# Substitutions in a nanobody designed against a Burkholderiales lytic transglycosylase

The starting nanobody covers a largely nonpolar face of the N-terminal helix of a Burkholderiales lytic transglycosylase, along with a neighboring patch of loop and helix. All structures and outcomes here are a model's predictions, not laboratory measurements.

Target: MDVTSFIALAAVCAPLVHASTARAIVSTESTFNPNAIGVVAGNLTRQPRNPQEALATARSLRDQKRNFSVGLAQINVSNLDRFGLSLEDGFDSCKNLQAMQAVLTECFDRAGPVDGSQGALRRALSCYYSGNFTTGFRHGYVDRVVSDARKTARAPP

Starting nanobody: DVQLVESGGGSVQAGGSLRLSCAASGRTSSIAITAWFRQAPGKEREFVVAINWSNGITSYADSVKGRFTISVDNAKDTVYLQMNSLKPEDTAVYYCAAIVLGRGGSDIKLYWGLGTQVTVSS

In silico complex, binder last:
């Protein structure tokens, strides 16, 4: 997905997430690939090349009861289930970003009041990554998202 | 395929108003999002506003919030941009863009209009 399409899509599919944050998360999670699949504790031989392959691969992983994440923002299957979303919905670019917004909003609420907006954002990013406020820091996820946000802040929209 | 035609551009004094139109034709039922971008001479194209056709959710660039309003007329397949309190820095070519999501929403197609010039004199 080109960045111009992403900017417009995120603006209306995840309007509660700051544009720079949405961009940094999706850059880090999938490099703007709406067909991306991430397997926990494993790797695919290769990434899906088209929507049909992505859906078939995800259905196979689900049948194997694997832990995996899908689409632009790498929405985990447990969050798809929790939100009543299908695998097909997880690869839908708008629904994927809506789910990203829902997870991140829950994470901001759980982070609670902290000094400075960057503190709340960093805790929410760790929560987005792992469901807790520590693993995203320990695994370097928070630093990767923040680094990507700083790089994109130098590029025009 | 989708075709987009902008109209309503022109010259206006600072503080004035203009209303841009973006008329869509072709497979208009497949349009998910319409957005306006603008490009000033010597600058890169920048995001102005977007609207989701199905639920009416809008998002505006900070530089135009409170001055610009987007709307859609589904019966005419036309998107409008009302531009009020215009400033010289709003001078640009304004482009309408339509985003079509393919089956399943993972296949994205972007269609552009030819653009319409807006000139704001001080």
């Amino acid at each position: 997905m080109d960045v111009t399409s992403f900017i417009a899509l995120a603006a209306v599919c995840a309007p509660l997430v700051h544009a720079s944050t949405a961009r940094a998360i999706v850059s880090t999670e999938s490099t703007f690939n709406p067909n991306a699949i991430g397997v926990v504790a494993g790797n695919l031989t290769r990434q899906p090349r088209n929507p049909q392959e992505a859906l078939a691969t995800a259905r196979s992983l689900r049948d194997q009861k694997r832990n995996f994440s899908v689409g632009l923002a790498q929405i985990n299957v447990s969050n798809l289930d929790r939100f009543g979303l299908s695998l097909e919905d997880g690869f839908d670019s708008c629904k994927n970003l809506q789910a990203m917004q829902a997870v991140l909003t829950e994470c901001f609420d759980r982070a609670g009041p902290v000094d400075g907006s960057q503190g709340a954002l960093r805790r929410a990013l760790s929560c987005y990554y792992s469901g807790n406020f520590t693993t995203g820091f320990r695994h370097g996820y928070v630093d990767r998202v923040v680094s990507d946000a700083r790089k994109t802040a130098r590029a025009p929209p | 395929d989708v075709q987009l035609v902008e109209s309503g551009g022109g010259s206006v004094q600072a503080g004035g108003s203009l209303r841009l139109s973006c008329a869509a034709s072709g497979r208009t039922s497949s349009i998910a999002i319409t957005a306006w971008f603008r490009q000033a001479p010597g600058k890169e194209r920048e995001f102005v506003v977007a609207i989701n056709w199905s639920n009416g959710i809008t998002s505006y660039a900070d530089s135009v919030k409170g001055r610009f309003t987007i709307s859609v007329d589904n019966a005419k397949d036309t998107v409008y941009l009302q531009m009020n309190s215009l400033k010289p820095e709003d001078t640009a070519v304004y482009y309408c863009a339509a985003i079509v999501l393919g089956r399943g929403g993972s296949d994205i197609k972007l269609y552009w209009g030819l653009g319409t010039q807006v000139t704001v004199s001080s």

Numbering runs sequentially along each chain, without an antibody scheme. The binder's framework, CDR1 and CDR2 lie against target Thr4, Ile7, Ala8, Leu9, Ala11 and Val12, while CDR3 reaches target Met1, Pro34, Asn35, Phe91 and Ser93. Every substitution is in the binder, and each variant is built on and compared with the running best.

## Ile99 to Leu and Leu110 to Ala

In CDR3, Ile99 grazes target Ser5, Ala8 and Leu9, and Leu110 grazes target Asp2, Thr4 and Ser5. The variant is predicted to bind much better and becomes the running best. Leu99 packs against target Ser5 and Leu9, while Ala110 only brushes Ser5. Leucine, branching farther from the backbone, may fit the helix better, though neither substitution is tested alone.

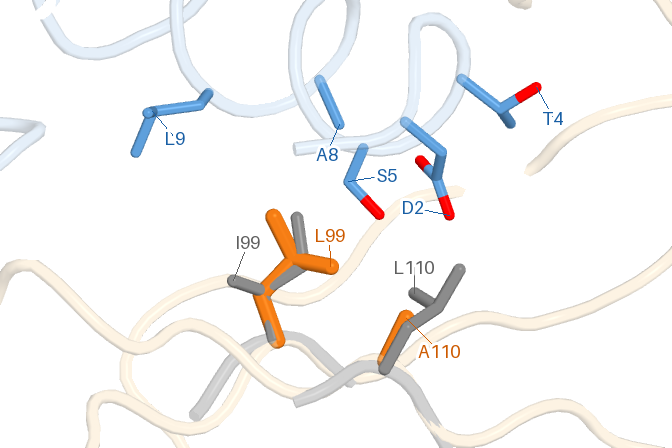
Ile99 to Leu and Leu110 to Ala near target Asp2, Thr4, Ser5, Ala8 and Leu9, with old side chains gray, new ones orange and target residues blue. Here and below, any dashes link polar atoms that lie close in one sampled model; the text follows the consensus of the predictions, so the two can differ.

## Asn52 to Ile

Asn52 of CDR2 rests against target Val12. Isoleucine here is predicted to weaken binding greatly. Ile52 still meets that valine, but binder Ile57 no longer does. Despite its nonpolar partner, the branched side chain may disturb how CDR2 sits.

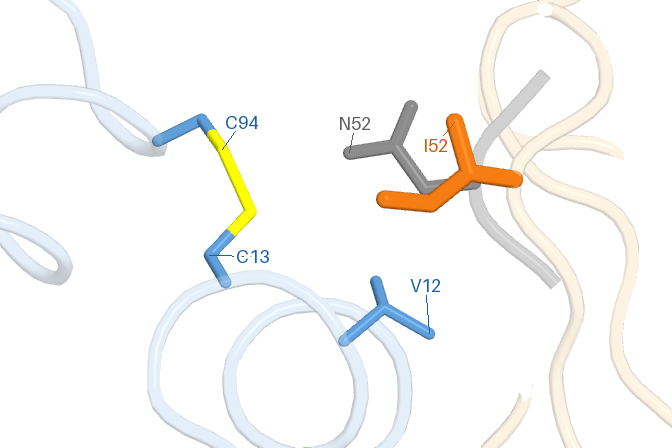
Asn52 to Ile beside target Val12, Cys13 and Cys94.

## Ala110 to His

Ala110 makes only glancing contact with target Ser5. The histidine variant is a poorer predicted binder. His110 forms hydrogen bonds to target Asp2 and Ser5, so added contacts do not explain the result. They may not repay the cost of accommodating a larger, polar ring.

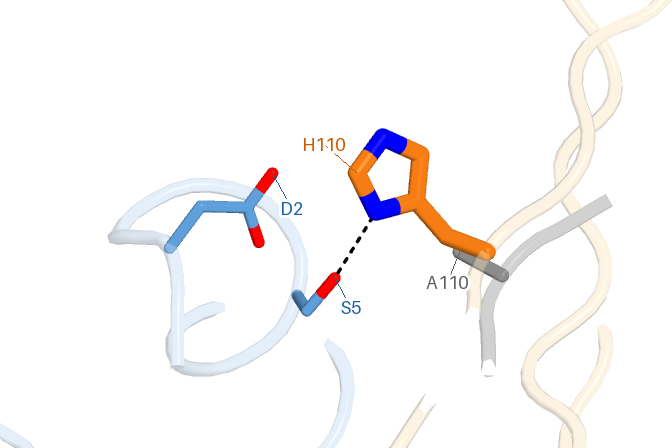
Ala110 to His beside target Asp2 and Ser5.

## Ile108 to Gly

Ile108 of CDR3 packs against target Met1, Leu9 and Ser93. Removing its side chain is expected to hurt badly. Gly108 scarcely reaches Met1, the hydrogen bonds from binder Gly105 to target Ser93 and binder Ser106 to target Asn35 disappear, and binder Ile57 leaves target Val12. The isoleucine probably anchors the loop as well as covering nonpolar surface.

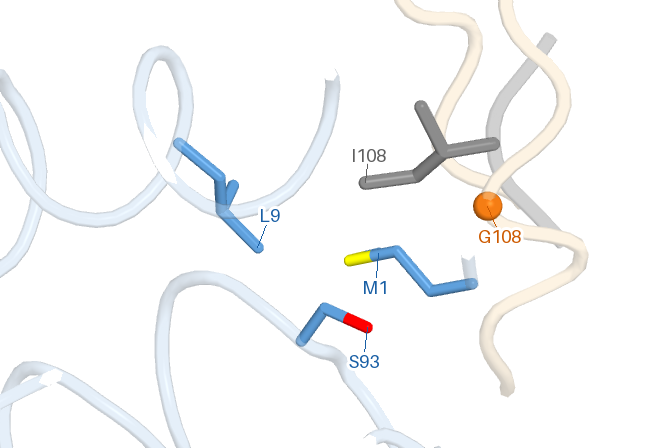
Ile108 to Gly beside target Met1, Leu9 and Ser93.

## Asn52 to Phe and Leu99 to Asp

Asn52 contacts target Val12, and Leu99 contacts target Ser5 and Leu9. Together these substitutions are predicted to bind far worse. The model cannot place the binder reliably. Burying a carboxylate against the helix would be costly, but the ring at position 52 could also be responsible.

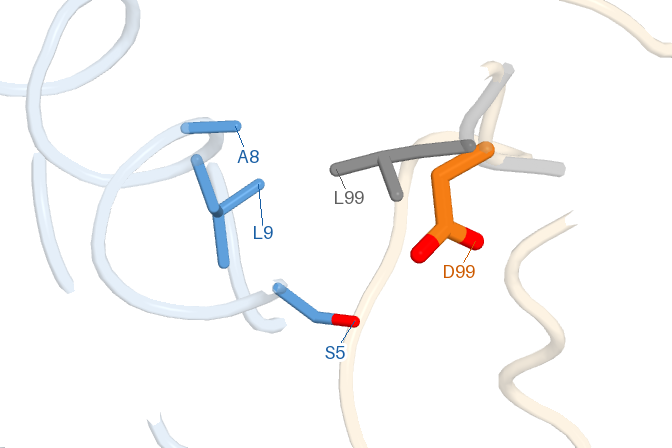
Leu99 to Asp, laid onto the earlier design's pose, near target Ser5, Ala8 and Leu9.

## Asn52 to Tyr and Ser106 to Leu

Asn52 lies on target Val12, while Ser106 of CDR3 hydrogen-bonds to target Asn35 and packs against Phe91. This pair is expected to weaken binding sharply, and no dependable pose emerges. Leucine lacks the hydroxyl that suits target Asn35, and tyrosine may crowd CDR2, but their effects cannot be separated.

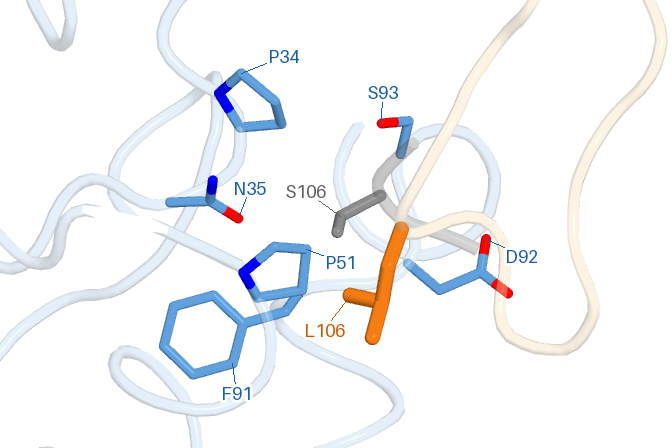
Ser106 to Leu among target Pro34, Asn35, Pro51, Phe91, Asp92 and Ser93.

## Ser59 to Phe and Gly105 to Phe

Ser59 of CDR2 packs on target Ala11 and hydrogen-bonds to its backbone. Gly105 of CDR3 makes a backbone-to-backbone hydrogen bond with target Ser93. The variant is a much poorer predicted binder, with an uncertain placement. Phenylalanine at 59 cannot supply serine's hydrogen bond and may be too large so close to the helix, although either ring could contribute.

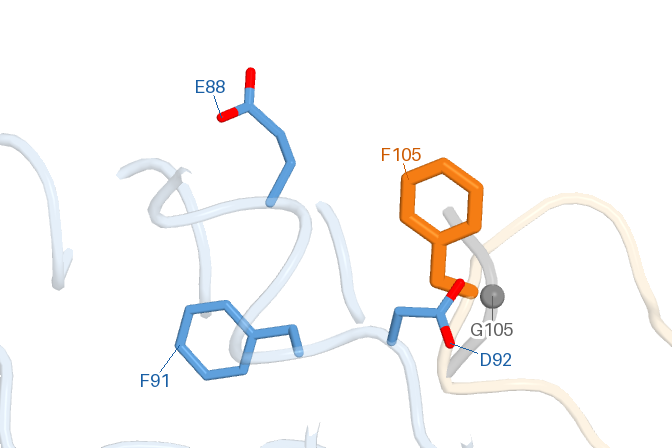
Gly105 to Phe near target Glu88, Phe91 and Asp92.

## Leu101 to Lys

Leu101 of CDR3 has no consistent contact with the target. Lysine is predicted to strengthen binding, and the variant becomes the running best. Lys101 forms a salt bridge with target Asp92, the likely source of the gain, since its long side chain carries a positive charge out to the carboxylate. Binder Ser106 also gains packing on target Pro34 and a backbone hydrogen bond with Phe91, while binder Ile108 loses contact with target Ser93.

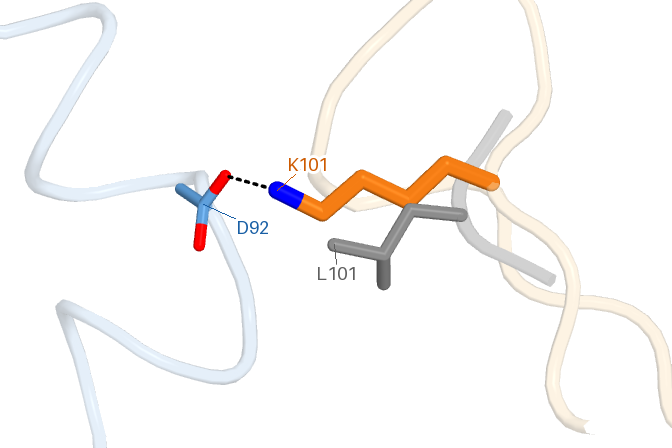
Leu101 to Lys beside target Asp92.

## Gly105 to Leu and Ile108 to Asn

Gly105 bonds to the backbone of target Ser93, and Ile108 now packs mainly on target Met1. Predicted binding is much worse with these substitutions. Leu105 meets target Leu55 and Glu88 but lacks the Ser93 bond, Asn108 only skims target Met1 and Leu9, and binder Ser106 loses its hold on target Phe91. As with glycine at 108, losing a nonpolar anchor is a plausible cause, though it is not isolated here.

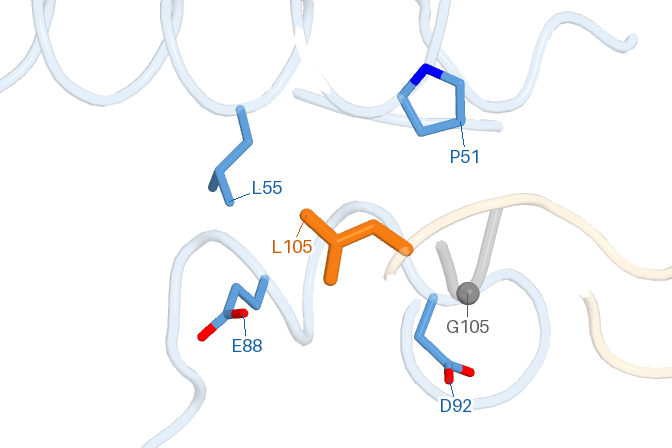
Gly105 to Leu near target Pro51, Leu55, Glu88 and Asp92.

## Leu99 to Arg and Asp107 to Leu

Leu99 sits against target Ser5 and Leu9, while Asp107, also in CDR3, lightly touches target Pro51. The combination is expected to hurt considerably, and the model settles on no trustworthy arrangement. Arginine, like aspartate earlier, brings charge to a spot that appears to favor hydrocarbon, but both variants carry a second substitution.

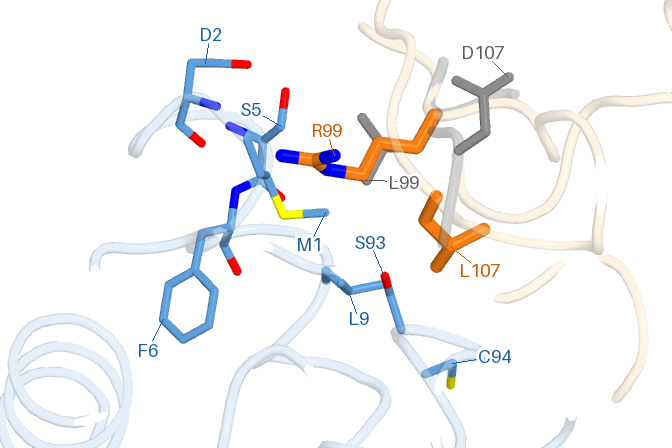
Leu99 to Arg and Asp107 to Leu, laid onto the earlier design's pose, near target Met1, Asp2, Ser5, Phe6, Leu9, Ser93 and Cys94.

## Ile51 to Val

Ile51 of CDR2 just reaches target Val12. Valine leaves predicted binding essentially unchanged and is not carried forward. The contact stays marginal, suggesting that the missing carbon matters little to the interface.

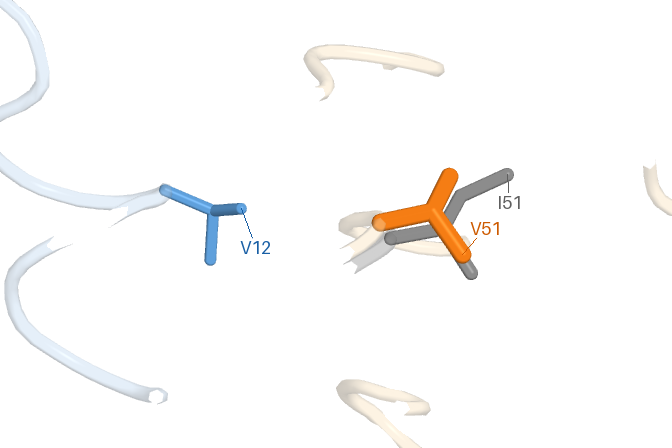
Ile51 to Val near target Val12.

## Arg103 to Thr

Arg103 of CDR3 brushes target Gln52. The threonine variant is predicted to bind about as well, and the running best stands. Thr103 makes the same faint contact, so arginine's length and charge seem to contribute little here.

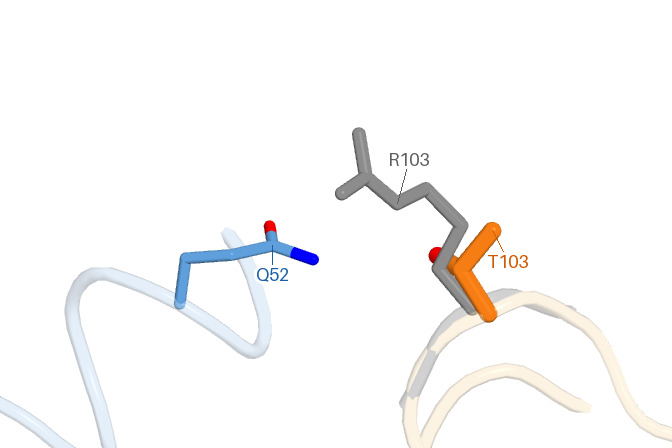
Arg103 to Thr near target Gln52.

## Gly105 to Tyr and Ile108 to Leu

Gly105 holds its backbone bond to target Ser93, and Ile108 lies against target Met1. The pair makes no appreciable difference to predicted binding and is not retained. Tyr105 packs on target Leu55 and Glu88 and hydrogen-bonds to the latter, while Leu108 covers target Met1 and Leu9. These contacts may offset the lost backbone bonds to target Ser93 and Phe91. Position 105 can thus accept a large ring, at least while 108 stays nonpolar.

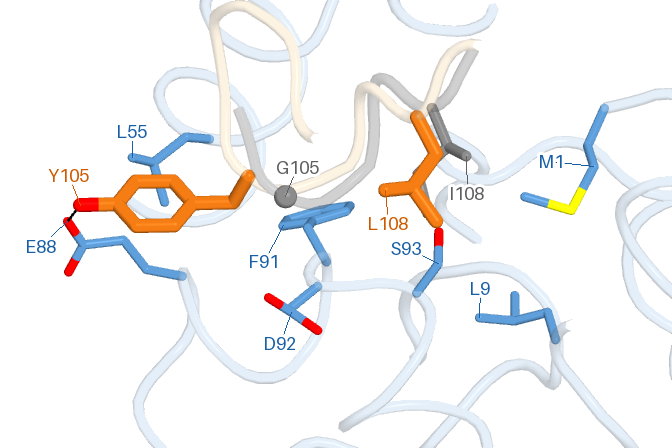
Gly105 to Tyr and Ile108 to Leu among target Met1, Leu9, Leu55, Glu88, Phe91, Asp92 and Ser93.

## Ile33 to Val and Gly104 to Tyr

Ile33 of CDR1 packs on target Leu9 and Val12, whereas Gly104 of CDR3 hardly reaches target Pro51. This variant is a better predicted binder and becomes the running best. Val33 keeps only the Val12 contact, and Tyr104 packs against target Pro51 and Leu55. An aromatic ring suits that nonpolar pair and may account for the gain, although the valine could share in it.

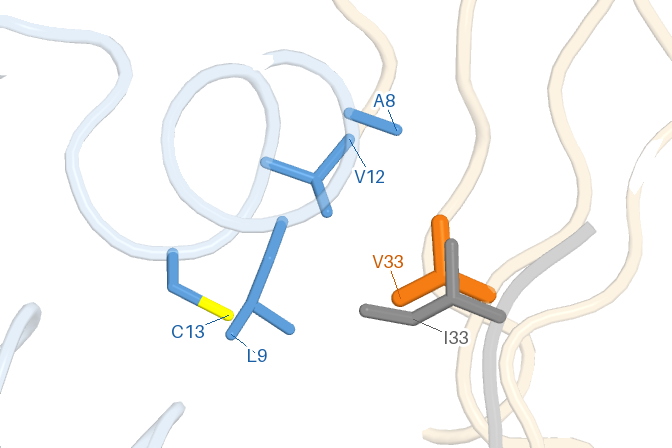
Ile33 to Val beside target Ala8, Leu9, Val12 and Cys13.

## Asn52 to Phe and Tyr104 to Ser

Asn52 adjoins target Val12, and Tyr104 covers target Pro51 and Leu55. Replacing both is predicted to weaken binding substantially. Phe52 still meets Val12, but Ser104 retains only Pro51, and the binder shifts. Its framework Phe37 trades target Thr4 for Ala11, and its Phe47 leaves target Ile7 and Ala8. New contacts from binder Leu99 to target Val12 and binder Ser106 to target Ser93 apparently do not compensate. Crowding at 52 and lost packing at 104 may both matter.

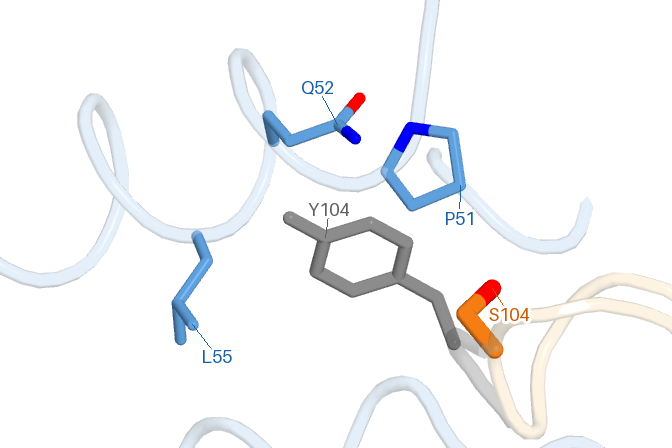
Tyr104 to Ser beside target Pro51, Gln52 and Leu55.

## Ile51 to Pro

Ile51 is only in slight contact with target Val12. With proline, the binder is predicted to bind worse, and the running best is kept. That contact remains slight, but the pose moves: binder Phe37 and Phe47 again give up target Thr4, Ile7 and Ala8, as Phe37 finds target Ala11 and binder Trp53 meets target Val12 and Cys13. Since valine is tolerated here, proline probably acts by constraining the backbone and removing its amide hydrogen.

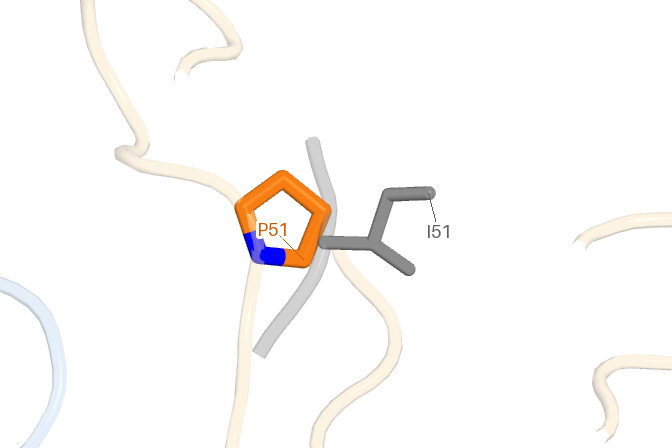
Ile51 to Pro, with the old binder laid onto the new pose and no target residue close enough to draw.

## The final design and what the target favors

The best design overall carries Ile33 to Val, Ile99 to Leu, Leu101 to Lys, Gly104 to Tyr and Leu110 to Ala. It is predicted to bind far better than the starting nanobody, with a confidently modelled interface.

Final nanobody: DVQLVESGGGSVQAGGSLRLSCAASGRTSSIAVTAWFRQAPGKEREFVVAINWSNGITSYADSVKGRFTISVDNAKDTVYLQMNSLKPEDTAVYYCAALVKGRYGSDIKAYWGLGTQVTVSS

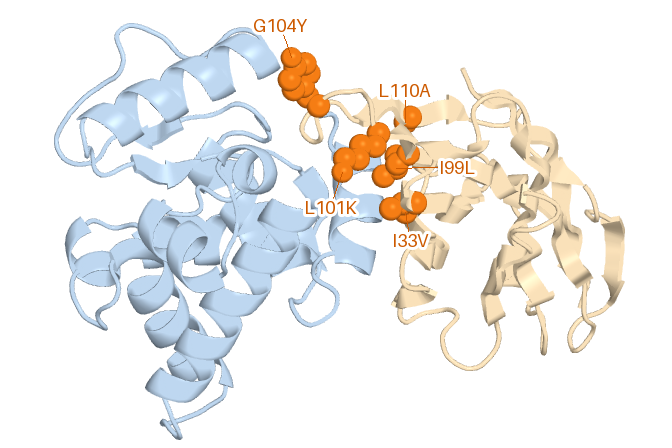
The whole final complex, with the target pale blue, the binder pale orange and side chains that differ from the start as orange spheres.

The predictions favor nonpolar coverage of the target's N-terminal helix. Binder Phe37, Phe47 and Trp112 together cover target Thr4, Ile7, Ala8 and Ala11, while binder Val33 and Ile57 meet target Val12. Leucine at binder position 99 suits target Ser5, Ala8 and Leu9, and position 108 appears to need a sizeable aliphatic side chain against target Met1 and Leu9.

Around this core, the predictions favor a positive charge at binder 101 for target Asp92 and, less certainly, an aromatic ring at 104 for target Pro51 and Leu55. Compact side chains persist at binder 52 and 110, and serines at 59 and 106 hydrogen-bond to target Ala11 and Asn35. Binder Gly105 pairs with the backbone of target Ser93, though tyrosine can replace it alongside Leu108.

The predictions argue most directly against isoleucine at binder 52, glycine at 108, histidine at 110 and proline at 51. Paired substitutions also caution against rings at 52, charge at 99, asparagine at 108 and bulky replacements for the two serines. New contacts count for little when the binder's grip on the helix or the seating of CDR3 is disturbed.